Changing a minibinder against a ParA family protein

The target was a ParA family protein from Pseudomonadota.

Target sequence: MSGSVQRILIANAKGGCGKSTVATNLASFYAAQGIGTALFDYDDQRSSTRWLSRRPSDKPAIHGVDASATSCLNVTRTWLLRVPENVERIIIDTPAGRKGDELIRQTKDINCIIVPVLPSPIDIQATADFIRDLLLLCKVRERHIKLAIIANRTRTNTLSFKALEKFLATLKIPVIARLRDTQQYTRAVEQGCGVHEIKSSHASRDVAHWNLLLNWLEAENNNQSEQTTHNHAQACIHT

Starting binder sequence: FSRKFIRELVKEVNFEIPSDLSKEERIENIVVDVQIKLFGAYLKNDKPTEESVEEFIEAYDDIYDIVEEFLEQ

This is the structural model for those sequences.
């Protein structure tokens, strides 16, 4: 189907891993490229919904959906979950720690899953257990769902993180971005912005990692490979 | 993280895997679940050392062969 909508789930096993920071930044990067973007907030803490309420009107628009359980009591879910026709990417921010049948339902109709992980041993263990559930319970490989890890708030490699990297490499699961522990994310989130939308020379390193993530997300559309090859190789061609 | 330990994990996991999978699907499911159990066992080590990380890495390299050997019996 031409122009198919891509649904990207930001999920983790443990809270506090930067899930909403990843979701809001990814949405802002897509919007900055002129790509119609929606951000669905299923978390009752409503972090992504509050971020959207703070978003400056002079920044590229993002269609927000407050899909938390508390907010949905007064509207039909069909009308709540509709998106404008120009939406091409849907970023989905969900509560941490979903398991069993809830996780299976959460991954239905998902094109890609991004898992943020903190470098602590407790978070690394939880990530491995979560990856197991995605592979064996949710069958993400059989469903052709892309899966990648974002290493969040990294400073140094620990022995436990080296073990996680071996586990992931054996399963061919990429660590597609390494985000530094920097106050620029806090500043951006407080302003309803992504890190590329605040003025700071200190954010430029992380912006490069976000661009690599976006390239990876879009490269798996290779069944439309002629469009990708055309854009990359023919930037100077008149069309 | 001896080969004997890994064989015990394979036996445990194989018991829980549905019998109607293709051979290739069965191998993949067993390998993944054994890898995760071995990783969980490694992380229970409160004081990891460079030697224990190397032992874990070496055990991981053997898992596929051990699973294939087990299923051929």

All structures and effects on binding described here were computed from modelled complexes, and none was measured.

The first round made the changes Q35T, F39W and D61Y, and the predicted interaction lost strength against the starting design. The binder's Q35 and F39, on helix 2, had rested against a largely nonpolar target surface, Q35 on F167 and L171, and F39 on I124, A128, A163 and L164. On helix 3, D61 had formed a salt bridge with target K166. The variant could not be placed reliably, so no single change could be blamed. The starting design remained the baseline.

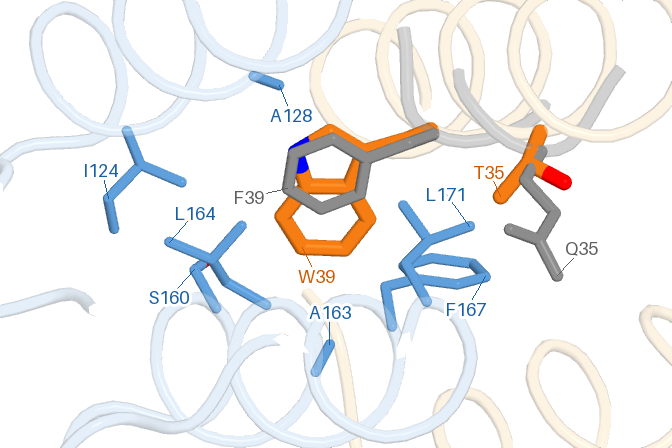
F39W and Q35T near target I124, A128, F167 and L171, with old side chains in gray, new ones in orange and target residues in blue. The close-ups each come from a single predicted structure, whose polar contacts are dashed; the discussion ignores those that don't recur across predictions.

With E28K in place, the binder was expected to bind about as well as the baseline. E28, on helix 2, had only grazed target R141, and the lysine found no lasting partner. Reversing so peripheral a charge apparently mattered little, and the change was dropped.

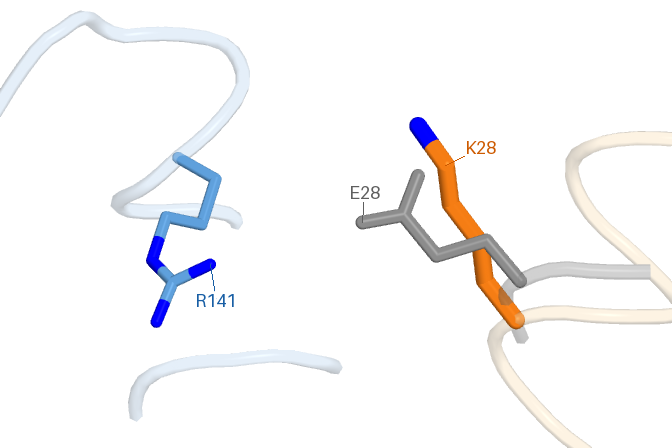
E28K beside target R141.

For G40Y, the computed binding was essentially unaltered. The helix 2 glycine had scarcely reached target Q125, whereas tyrosine lay against Q125 and D129, and binder E54 gained a salt bridge with target K162. There was room for a ring, but the added contacts brought no clear benefit, so glycine stayed.

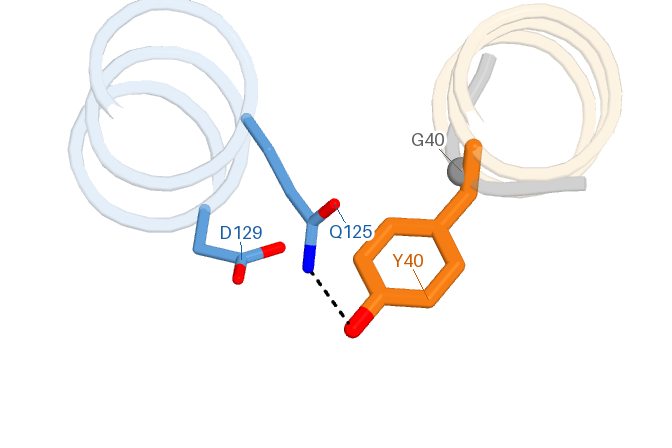
G40Y with target Q125 and D129.

The N29H variant made a stronger predicted interaction than the baseline. On helix 2, asparagine had just brushed target L136, while histidine packed against it, probably because a flat ring covers a leucine better than a small amide does. Binder E28 also gained a salt bridge with target R141, and F39 and Y64 picked up target Q125 and T170, respectively. This became the baseline.

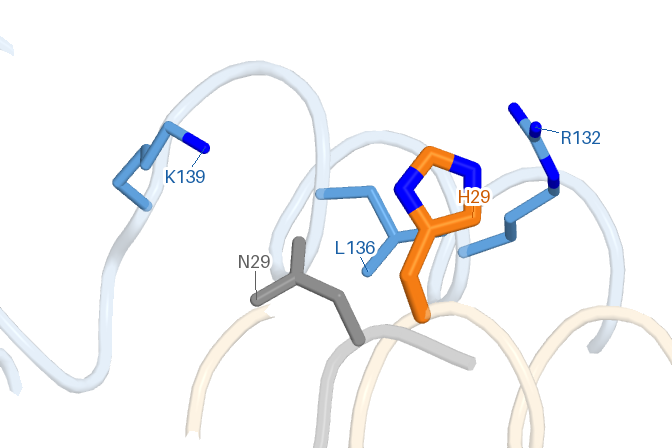
N29H among target R132, L136 and K139.

With Y42R and D61V, the modelled binder bound less well. Y42, on helix 2, had covered target A163, and D61 had paired with target K166, but neither replacement held a contact. Nearby packing shifted too, with binder V53 leaving target L159. Losing the ring, the charge pair or both could have been responsible, and neither change was kept.

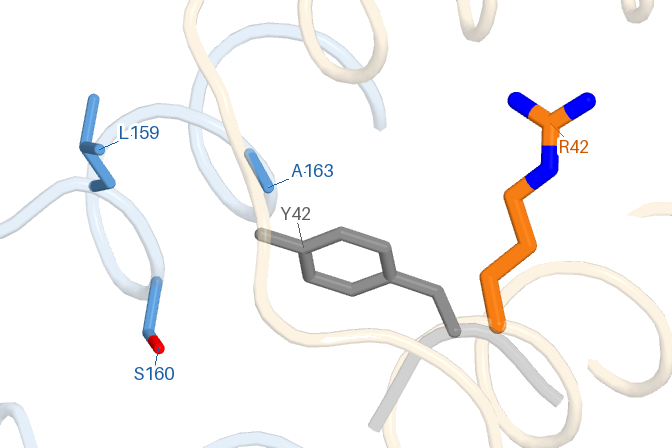
Y42R near target L159, S160 and A163.

The computation for V32F, Y42F and I57Q gave much weaker binding. V32, on helix 2, had nestled against target R132, L136 and L171, while Y42 met A163 and I57, on helix 3, met K166. No dependable complex emerged. Phenylalanine may have crowded the valine's site, though the accompanying changes left that uncertain. The baseline stood.

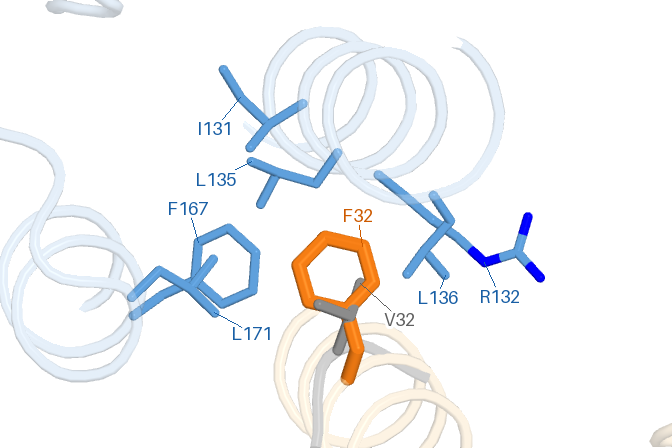
V32F amid target R132, L135, L136 and L171.

The variant carrying V32Y, F56Q and Y60F lost a great deal of predicted strength and was set aside. On helix 3, F56 had lain over target A163, and Y60 over K166, F167 and T170. The model again found no convincing arrangement. A second failure with a ring at binder position 32 suggested limited space, although making position 56 polar could also have hurt.

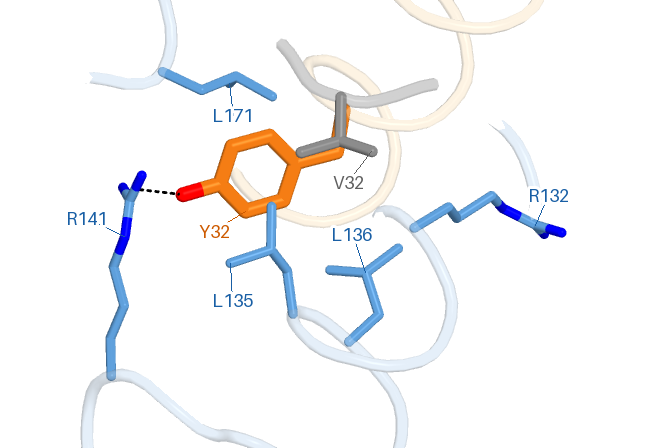
V32Y with target R132, L136 and L171.

With E28D and F39W, the binder was expected to bind far worse, and the pair was discarded. E28 had bridged to target R141 while sitting near the like-charged E142, and F39 had contacted the patch around target I124, A128 and L164. The variant's placement was too uncertain to read. Aspartate has less reach and tryptophan more bulk, and either might have disturbed the fit.

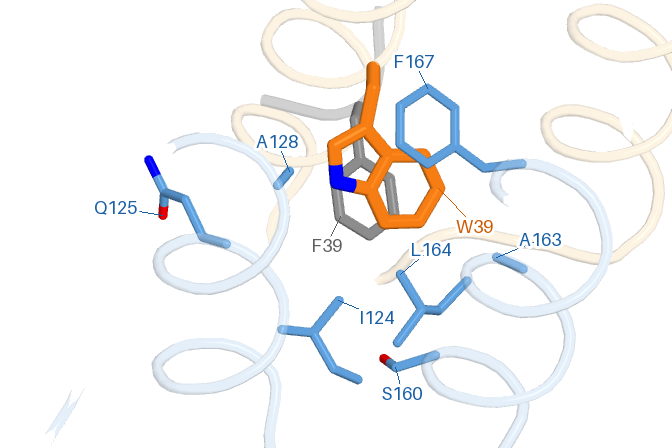
F39W against target I124, A128, A163 and L164.

Computed binding for I57V was about the same. Both side chains leaned on target K166, whose hydrocarbon stem offers a nonpolar surface. Isoleucine's extra carbon seemed dispensable, but the baseline retained it.

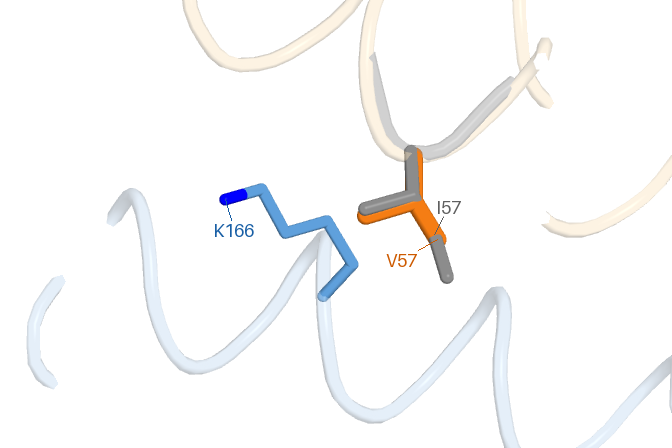
I57V beside target K166, with the old binder laid onto the new pose.

Together, Q35K, F39L and P48Q made the predicted interaction far stronger. Like the glutamine before it, K35 lay along target F167, but it also hydrogen-bonded to T170, including its backbone. L39 touched target A163 and F167 in place of phenylalanine's broader patch. In the loop between helices 2 and 3, Q48 kept proline's contact with target L159 and added a hydrogen bond to S160.

Binder L43 also settled against target P121 and I124, and D33 against R132, while E28 lost its salt bridge. The smaller leucine may have let the helix seat better between new polar anchors, but the contributions could not be separated. All three changes entered the baseline.

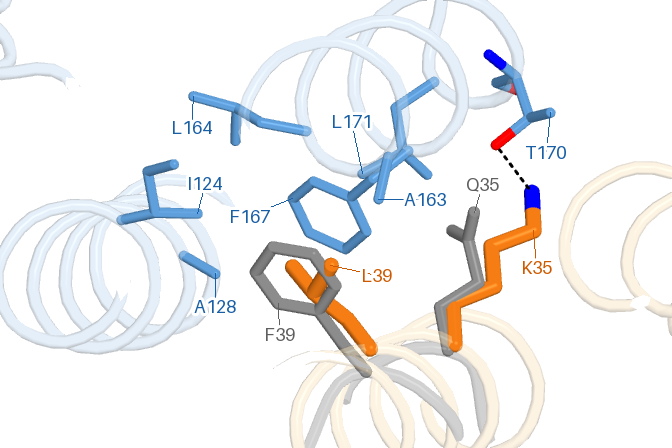
F39L and Q35K with target A163, F167 and T170.

With D33S and F56I, the binder was expected to perform much as before. On helix 2, serine replaced aspartate's salt bridge to target R132 with a hydrogen bond, while I56 lost the ring's contacts with target A163 and K166. The binder's H29 hydrogen bond to R132 and D61 salt bridge to K166 also disappeared. New packing by K35 on target T170 and E50 on target L159 may have compensated. Neither change was adopted.

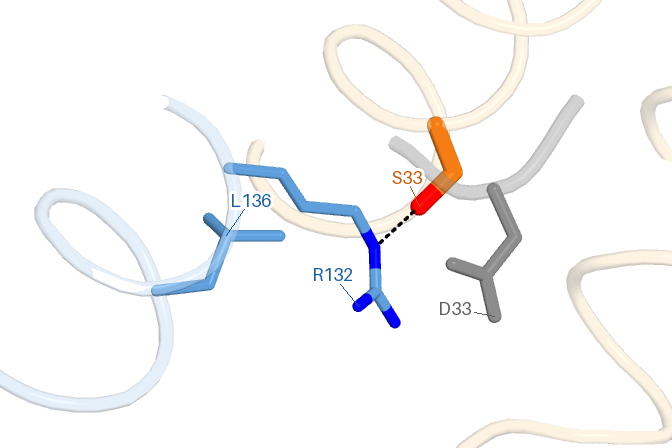
D33S near target R132 and L136.

G40A left computed binding practically unchanged. Alanine, like glycine, only skimmed target Q125, consistent with a tolerant position, and glycine was retained.

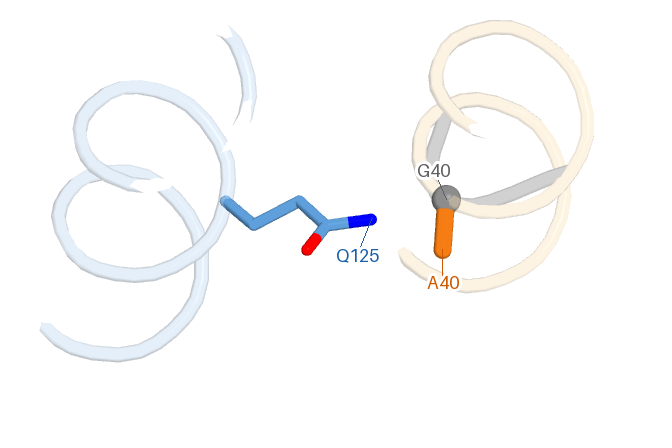
G40A beside target Q125.

The D33R variant roughly kept the baseline's predicted strength. Arginine brought a positive charge close to target R132, removing the salt bridge, and binder H29 lost its hydrogen bond there. However, the long side chain packed on target R132 and L136, perhaps offsetting the repulsion. D33 stayed, although its charge appeared inessential.

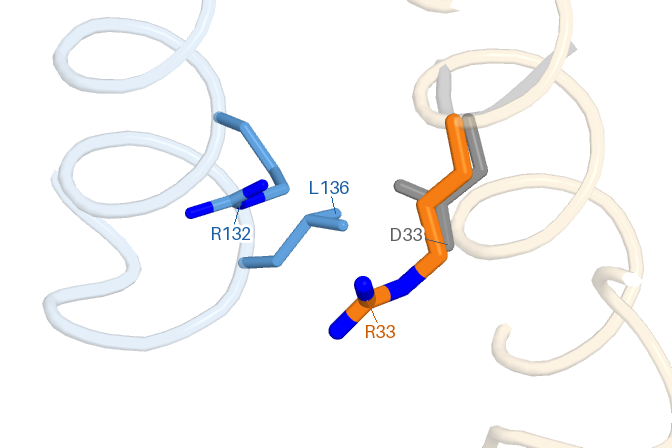
D33R with target R132 and L136.

With E25I, L39P and E50Y, the modelled binder bound far worse, and no trustworthy pose was found. E25, on helix 2, had hardly met target K139, L39 had sat on A163 and F167, and E50, on helix 3, had formed a salt bridge with K162. Proline lacks the backbone hydrogen donor a helix needs, making L39P a likely but unproven culprit. The baseline was unchanged.

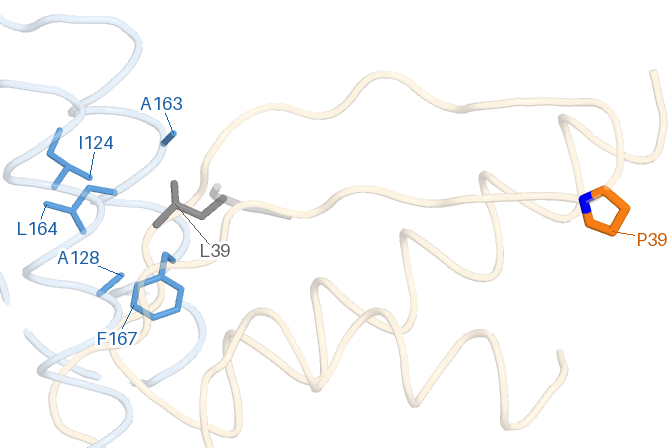
L39P near target A163 and F167, with the variant laid onto the earlier design's pose.

The computation for L39W and Q48H gave much weaker binding. Tryptophan added target I124 and L164 to leucine's contacts, but H48 lost the hydrogen bond to target S160 and barely reached L159. Farther along helix 2, binder E28 left target L136, and H29 and V32 lost contacts with R132. The large ring may have levered the helix away, though the loop change could have shared the blame. Both were dropped.

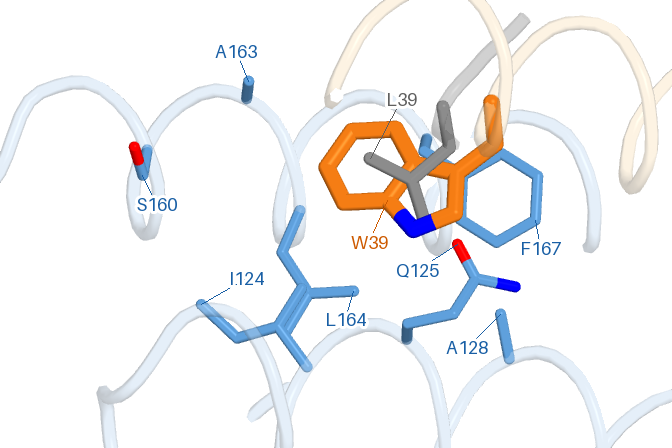
L39W among target I124, A163, L164 and F167.

The variant with V53H and Y60L gained predicted strength. On helix 3, V53 had touched only target L159, whereas histidine also reached K162 and A163. L60 kept tyrosine's packing on target K166 and F167 but gave up T170. Binder E50 lost its salt bridge, and F56 its contact with target K166. Histidine's wider coverage may have outweighed these losses, though neither change was tried alone. Both were kept.

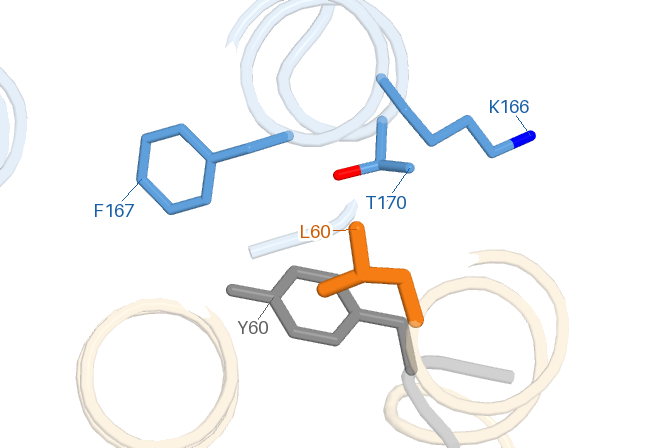
Y60L with target K166, F167 and T170.

That design was the best overall, carrying N29H, Q35K, F39L, P48Q, V53H and Y60L. It had a confidently modelled interface and was predicted to bind far better than the start.

Final binder sequence: FSRKFIRELVKEVNFEIPSDLSKEERIEHIVVDVKIKLLGAYLKNDKQTEESHEEFIEALDDIYDIVEEFLEQ

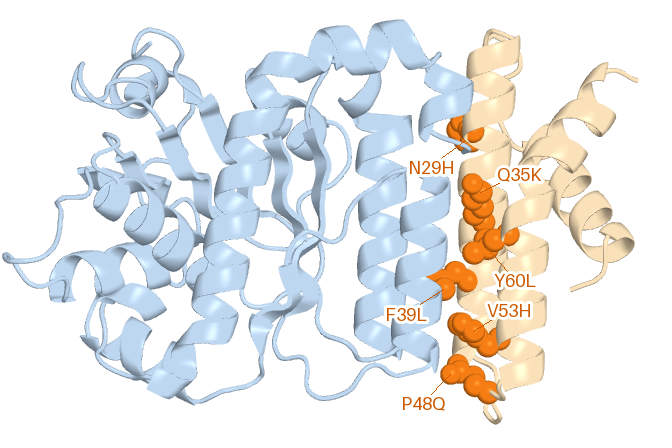
The final complex, with the target in pale blue, the binder in pale orange and side chains that differ from the start as orange spheres.

Against this target, the predictions favored moderately sized nonpolar side chains at the centre: binder V32 and I36 by target R132, L39 and L60 on F167, and L43 by P121 and I124. Around them, they favored histidines at binder positions 29 and 53, covering target L136 and the L159 to A163 stretch, and hydrogen-bonding side chains at 35 and 48, reaching target T170 and S160. Binder Y42 and F56 remained over target A163, and D61 paired with K166. Positions 28, 33, 40 and 57 tolerated the single changes tried.

The predictions argued against rings at binder position 32, tryptophan or proline at 39, and giving up Y42 and D61 together, although each warning came from combined changes. Overall, they favored a snug fit with well-placed hydrogen bonds over added bulk.